# Changing a minibinder against protein adenylyltransferase

Target, protein adenylyltransferase: MMKFNEIKQMLAEHKQELKDKFRVKEIGVFGSYIRGKETEKSDVDMLVEFYGPPGWEFIDLEDYLSNLIGVKVDLVMKTALKPRIGKHILREVQYI

Starting binder: QENREYYNRRLKLAKKLEEEGEDDDDDDIEVLVVRDPNGNPVLVALKIDPKDGIAFIYVVSKKGVRTLRMDLAEAEQMFERIRASQ

In silico complex, binder last:
Amino acid sequence: MMKFNEIKQMLAEHKQELKDKFRVKEIGVFGSYIRGKETEKSDVDMLVEFYGPPGWEFIDLEDYLSNLIGVKVDLVMKTALKPRIGKHILREVQYI
Amino acid sequence: QENREYYNRRLKLAKKLEEEGEDDDDDDIEVLVVRDPNGNPVLVALKIDPKDGIAFIYVVSKKGVRTLRMDLAEAEQMFERIRASQ
Repeated sequence: MMKFNEIKQMLAEHKQELKDKFRVKEIGVFGSYIRGKETEKSDVDMLVEFYGPPGWEFIDLEDYLSNLIGVKVDLVMKTALKPRIGKHILREVQYI
Repeated sequence: QENREYYNRRLKLAKKLEEEGEDDDDDDIEVLVVRDPNGNPVLVALKIDPKDGIAFIYVVSKKGVRTLRMDLAEAEQMFERIRASQ
């Protein structure tokens, strides 16, 4: 089972590709993997912002990241954060 | 057969919605039958929840069902960009 530090390193190594191919403006990890409470069934929660509205890019990015990490990735758009829960996520998220 | 593939994907979506407790409100779900950029058949559904300004995009393929969460405006734009790609 991959740990957060390994995920962070893999994302950092591919940061330019995320920007160039998928139009990712900003990406970070939050949730159970940040808190060290992940299980073997845990998805990796990632917070993402694009330079513009995505199309197939969002789906392609989620597939790309899941294949890269080897664990299911759950992408959340930064703009989808609810005000109350969103504050907690923004406080804990670690951006790459 | 394409009809069988469509039926199987529709069934997967219905099961996913039932698991999330949303099956009773199916009339507010918009569904596209499309092909991804590689030509694979995909069912894409948009579920709008106006209470939170949040929407869900469900992508149903042979791999399973994926649920994407985003704000309503972004979800509608994504849904339309996928529709226009056909």

All structures and binding effects described here were computed, not measured.

## p.Leu68His and p.Asp71Thr

The binder's strand residue Leu68 lay against target Phe58, while Asp71 grazed target Thr79. Changing both was predicted to be harmless but no improvement, so the parent sequence stayed. His68 still met Phe58, suggesting that a ring could replace leucine there. Thr71 packed on Thr79, and binder Arg69 gained a hydrogen bond to the target's Ala80 backbone.

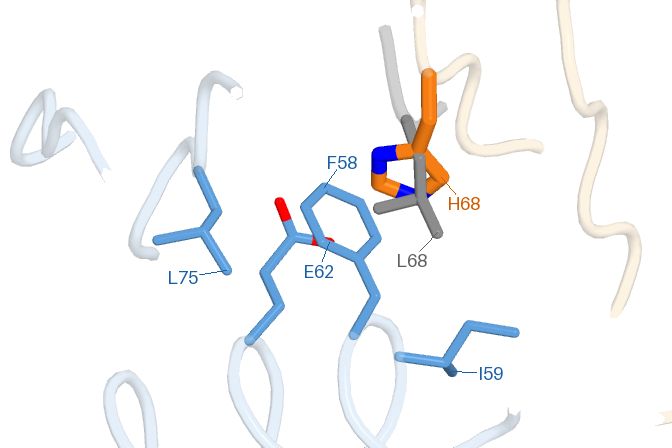
The p.Leu68His change near target Phe58 and Glu62, with the old side chain gray, the new one orange and target residues blue. Here and below, any dashes link polar atoms that lie close in one sampled model; the description keeps to bonds found in a majority of the models.

## p.Arg66Lys, p.Asp71Ser and p.Arg81Gln

Binder Arg66 formed a salt bridge with target Glu62, and Asp71 skimmed Thr79. Helical Arg81 bonded to the target's Pro53 backbone, touched Gly55 and paired with Glu57. This variant too was predicted to be harmless, and was not kept. Lys66 paired with target Asp63 instead, while Ser71 and Gln81 made only faint contact. Arg81's bonds were apparently dispensable, or their loss was offset.

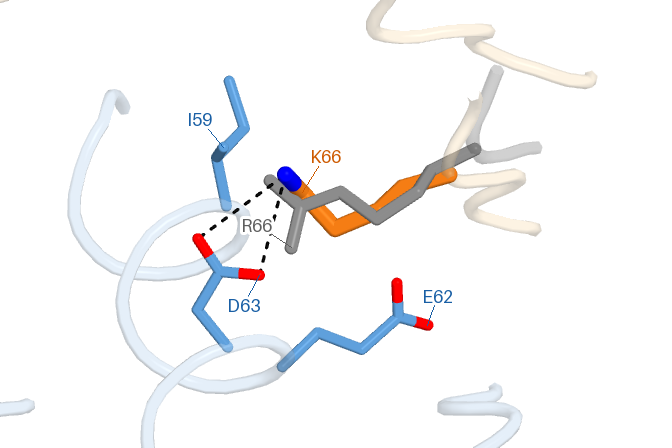
The p.Arg66Lys change beside target Glu62 and Asp63.

## p.Val42Ala, p.Ser61Arg and p.Asp71Thr

On the binder's strands, Val42 rested on target Trp56, Ser61 had no lasting contact, and Asp71 brushed Thr79. Predicted to be helpful, these changes gave a new parent sequence. Arg61 formed a salt bridge with target Asp63, a plausible gain from a longer, positive side chain, though it was not tested alone. Ala42 nearly let go of Trp56, binder Val44 took up that packing, and Thr71 touched Thr79 lightly.

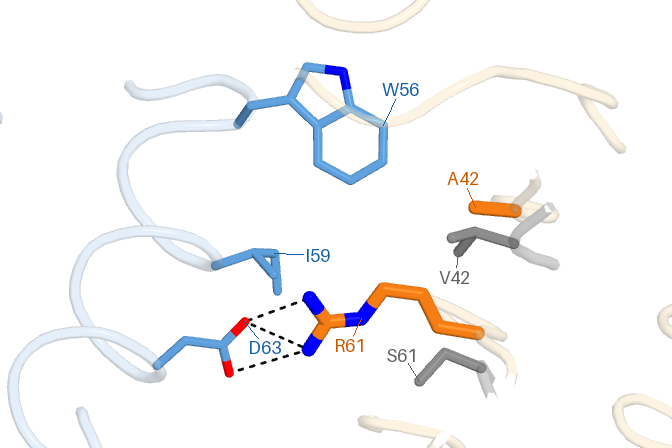
The p.Ser61Arg and p.Val42Ala changes with target Trp56, Ile59 and Asp63.

## p.Ile29Val and p.Glu74Asp

Binder Ile29 made no steady target contact, whereas helical Glu74 packed against and hydrogen-bonded to target Thr79. Shortening both was predicted to be helpful, and the pair was carried forward. Asp74 kept the hydrogen bond, and Val29 stayed out of the interface. A shorter acid may pay less to hold still, but the contacts did not explain the gain.

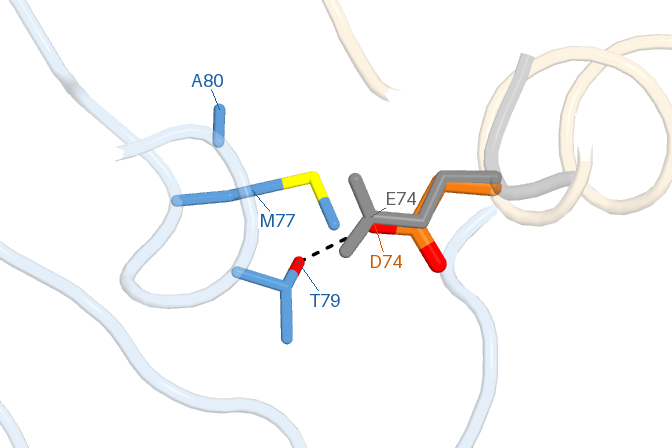
The p.Glu74Asp change near target Met77, Thr79 and Ala80.

## p.Arg35Gln, p.Asp74Arg and p.Arg81Trp

Binder Arg35 grazed target Trp56, Asp74 bonded to Thr79, and Arg81 engaged the target's Pro53, Gly55 and Glu57. The combination was predicted to be severely harmful and was dropped. No reliable bound arrangement emerged, so charge reversal at 74 and bulk at 81 were only suspects.

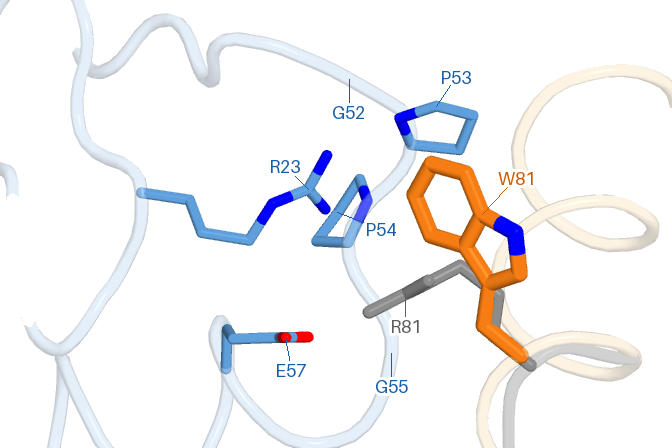
The p.Arg81Trp change, laid onto the earlier design's pose, near target Pro53, Gly55 and Glu57.

## p.Lys63His, p.Arg69Gln and p.Asp74His

The binder's loop residue Lys63 paired with target Asp63. Arg69 bonded to the target's Ala80 backbone and lay against Lys82, and Asp74 bonded to Thr79. Replacing them was predicted to be harmful, leaving the parent sequence in place. His63 and Gln69 lost steady contact, and His74 merely packed on Thr79. Losing these polar anchors probably outweighed any relief of repulsion from Lys82.

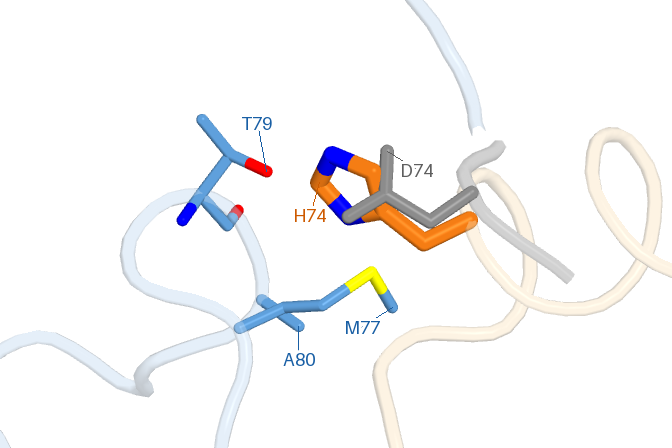
The p.Asp74His change beside target Met77, Thr79 and Ala80.

## p.Asp36Phe and p.Pro37Tyr

Binder Asp36 and Pro37, where a strand ran into a loop, both leaned on target Trp56. The aromatic replacements were predicted to be very harmful and were discarded. Tyr37 reached target Trp56, Ile59 and Asp60, but Phe36 found no stable partner. Binder Val34 and Val59 lost Trp56, and Arg69 lost its backbone bond, suggesting that the large rings displaced the fit.

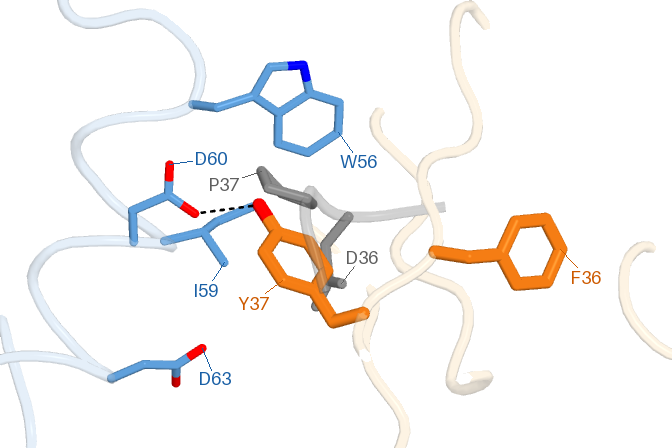
The p.Pro37Tyr and p.Asp36Phe changes near target Trp56 and Asp60, with the old binder laid onto the new pose.

## p.Arg61Ala, p.Arg66Lys and p.Arg81Lys

Binder Arg61, Arg66 and Arg81 paired with target Asp63, Glu62 and Glu57, respectively. This variant was predicted to be strongly harmful and was set aside. Ala61 lost contact, Lys81 lost Glu57, and binder Val44 and Val59 left Trp56, although Lys66 reached both Glu62 and Asp63. Since an earlier variant tolerated Lys66 and the loss of the Glu57 pairing, removing Arg61 was the likeliest cause.

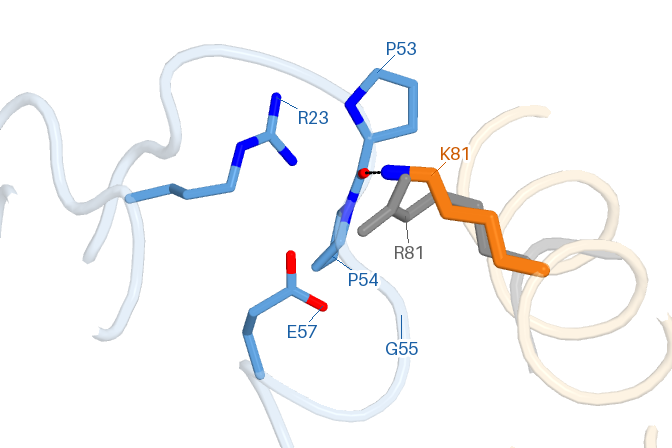
The p.Arg81Lys change near target Arg23, Pro53 and Glu57.

## p.Arg35Thr, p.Gln77Phe and p.Met78Val

Binder Arg35 skimmed target Trp56, while helical Gln77 and Met78 covered the target's Pro53–Gly55 loop. Together the changes were predicted to be highly harmful, and none was retained. The binder had no dependable placement. Valine, short and poorly suited to helices, may have failed to replace methionine, but no contacts were available to support this.

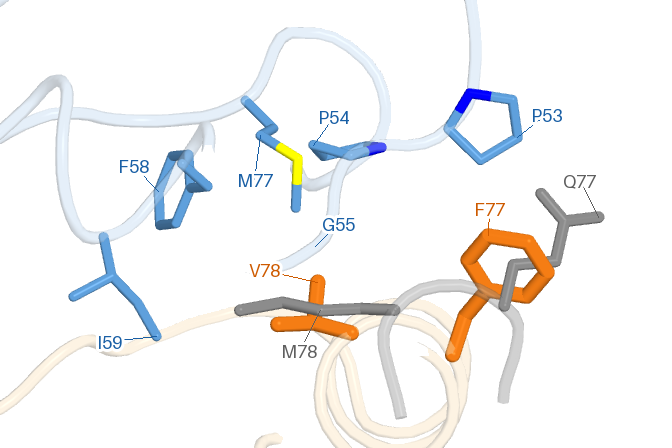
The p.Met78Val and p.Gln77Phe changes with target Pro53, Pro54 and Gly55.

## p.Lys63Glu, p.Leu68Val and p.Arg69Asn

Binder Lys63 paired with target Asp63, Leu68 touched Phe58, and Arg69 held Ala80 and Lys82. The set was predicted to be very harmful, so the parent sequence stood. Val68 still met Phe58, but Glu63 lost contact and Asn69 only brushed target Met77 and Ala80. An acid could not pair with Asp63, and asparagine probably lacked arginine's reach.

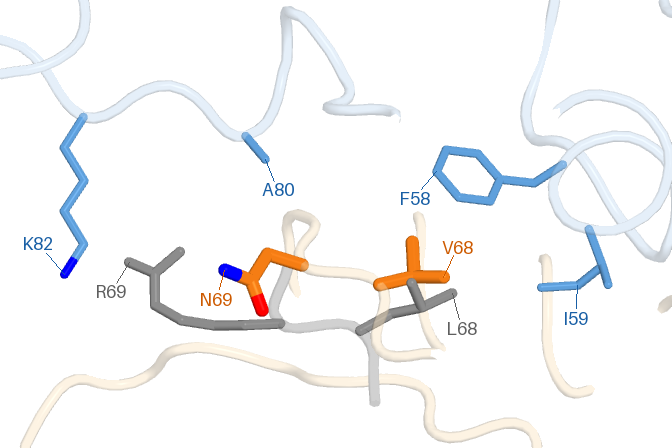
The p.Arg69Asn and p.Leu68Val changes near target Phe58, Ala80 and Lys82.

## p.Asn38Lys, p.Leu68His and p.Ala75Gly

Neither the binder's loop residue Asn38 nor helical Ala75 steadily touched the target, while Leu68 sat against target Phe58. This variant was predicted to be helpful and became the parent sequence. His68 kept Phe58, and Lys38 and Gly75 made no lasting contact. Binder Met70 and Arg66 gained packing on target Met77 and Lys72, respectively, while Val59 lost Trp56. A subtle repositioning was possible, but the contacts gave no clear reason.

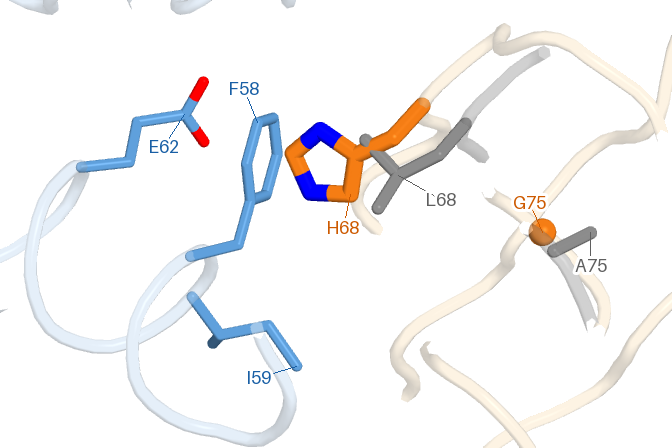
The p.Leu68His and p.Ala75Gly changes with target Phe58, Ile59 and Glu62.

## p.Asp36Gln, p.Thr71Asn and p.Ser85Thr

Binder Asp36 packed on target Trp56, Thr71 rested on Thr79, and helical Ser85 hydrogen-bonded to Trp56. The replacements were predicted to be severely harmful and went no further. Gln36 bonded to target Asp60, Asn71 bonded to the Thr79 backbone, and Thr85 added packing on Trp56. However, binder Pro37 left Trp56, Lys63 lost its salt bridge and Arg69 its backbone bond, so the local gains seemed to cost established contacts.

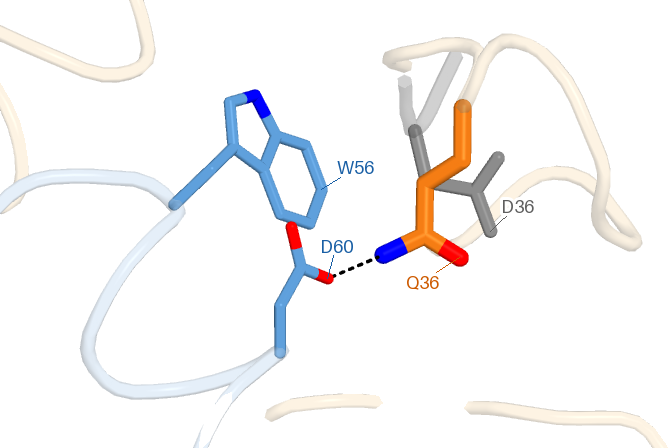
The p.Asp36Gln change beside target Trp56 and Asp60.

## p.Lys12Glu and p.Asp36Asn

Binder Lys12, in the first helix, had no steady target partner, and Asp36 lay on target Trp56. The pair was predicted to be harmful and was not adopted. Glu12 made no lasting contact. Asn36 kept Trp56 and bonded to target Asp60, and binder His68 bonded to Glu62, but Lys63 again lost Asp63. As with glutamine, the Asp60 bond may have shifted the binder unfavorably.

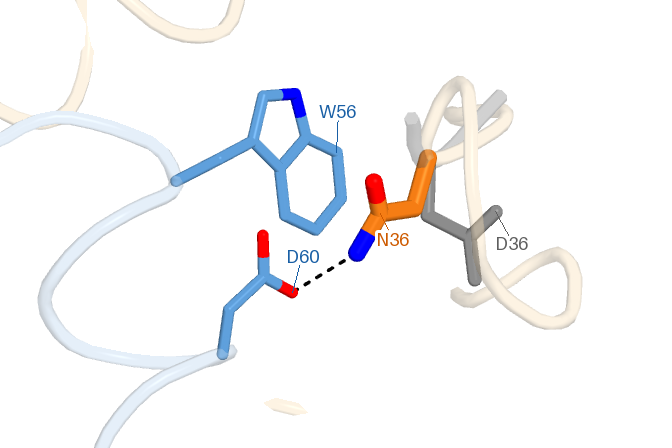
The p.Asp36Asn change beside target Trp56 and Asp60.

## p.Val44Thr, p.Arg61Tyr and p.Asp74Gly

Binder Val44 packed on target Trp56, Arg61 paired with Asp63, and Asp74 touched Met77 and bonded to Thr79. Predicted to be strongly harmful, this variant was abandoned. No trustworthy complex was obtained, perhaps because a greasy contact, a positive charge and a hydrogen-bond acceptor were all altered at once.

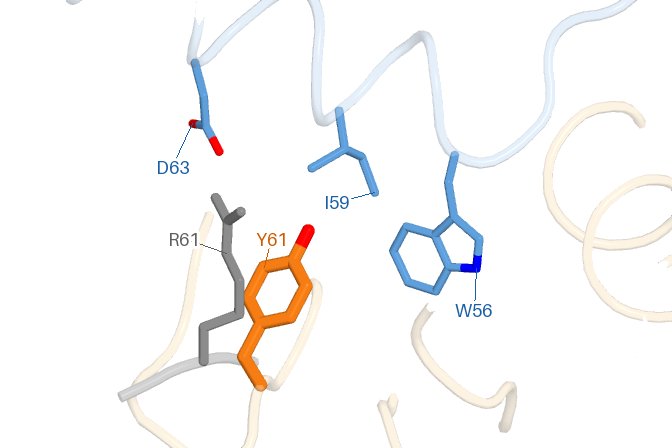
The p.Arg61Tyr change with target Trp56, Ile59 and Asp63.

## p.Met70Ile, p.Asp74Tyr and p.Met78Phe

Binder Met70 and Asp74 lay against target Met77, with Asp74 also bonding to Thr79. Met78 touched target Gly55, Phe58 and Ile59. These changes were predicted to be very harmful and were not kept. Ile70 held Met77, but Tyr74 traded the hydrogen bond for packing on target Pro53 and Pro54. Phe78 lost Phe58, and binder Lys63 lost Asp63. Rigid rings probably fitted here less well than the short acid and flexible methionine.

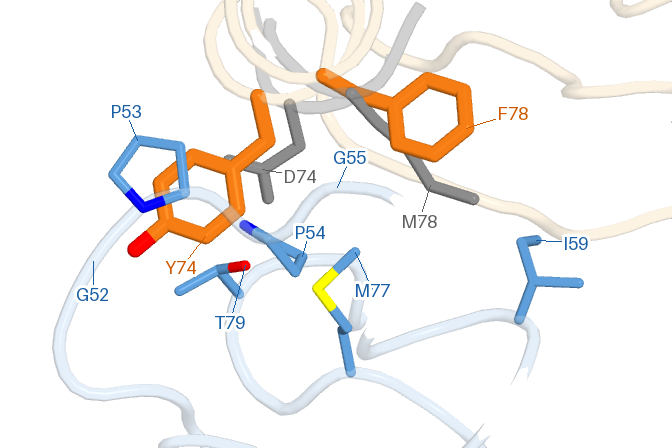
The p.Asp74Tyr and p.Met78Phe changes near target Pro53, Pro54, Ile59 and Thr79.

## p.Lys63Tyr, p.Arg69Gln and p.Gln77Gly

Binder Lys63 paired with target Asp63, Arg69 engaged Ala80 and Lys82, and Gln77 covered Pro53. The variant was predicted to be highly harmful, so the parent sequence remained. Tyr63 and Gly77 lost contact, and Gln69 kept only a faint touch. Binder Arg66 gained Asp63 but lost target Lys72 and Asp74. Weakening several separate contacts probably accounted for the decline.

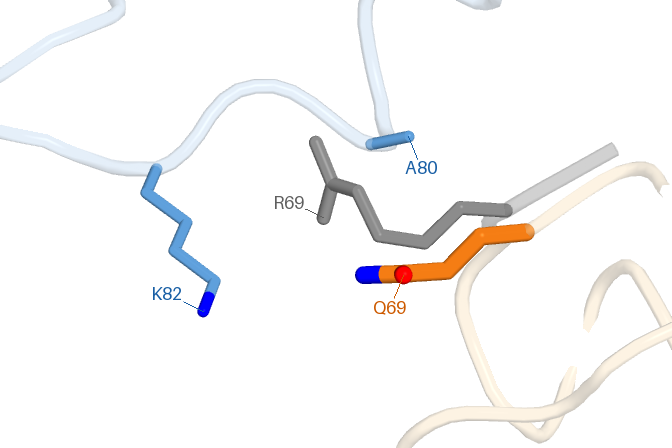
The p.Arg69Gln change near target Ala80 and Lys82.

## The resulting binder and what the target favored

Best binder overall: QENREYYNRRLKLAKKLEEEGEDDDDDDVEVLVVRDPKGNPALVALKIDPKDGIAFIYVVRKKGVRTHRMTLADGEQMFERIRASQ

It carried p.Ile29Val, p.Asn38Lys, p.Val42Ala, p.Ser61Arg, p.Leu68His, p.Asp71Thr, p.Glu74Asp and p.Ala75Gly. It was predicted to be far better than the start, with a confidently modelled interface.

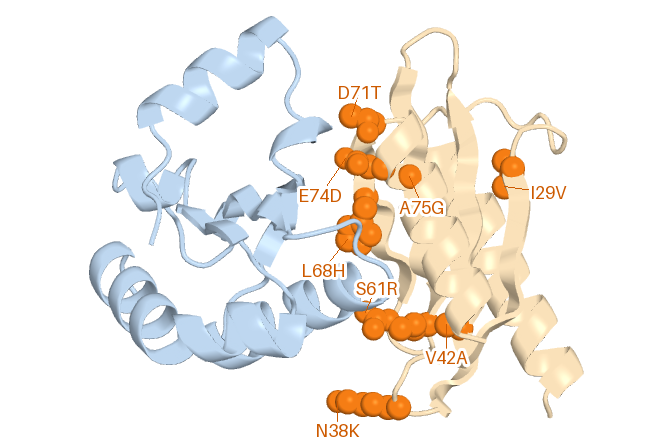
The whole final complex, with the target pale blue, the binder pale orange and side chains differing from the start as orange spheres.

The predictions favored modestly sized side chains around target Trp56: binder Val34, Asp36, Pro37, Val44 and Ile82, with a hydrogen bond from Ser85. Flexible methionines at binder 70 and 78 suited the target's Met77 and its Gly55, Phe58 and Ile59 patch. Binder 68 accepted leucine or histidine against Phe58, while Gln77 and Arg81 covered target Pro53.

Long, positive side chains at binder 61, 63 and 66 were favored opposite the target's Asp63, Glu62 and Asp74. Target Thr79 was best matched by a short acid at binder 74, and the Ala80 backbone by Arg69, despite nearby target Lys82.

The predictions argued against large rings at binder 36, 37, 74 and 78, removing the positive charges at 61, 63 and 69, and gaining bonds to target Asp60 at the expense of existing contacts. Because changes always came in groups, these preferences remained inferences for any single position.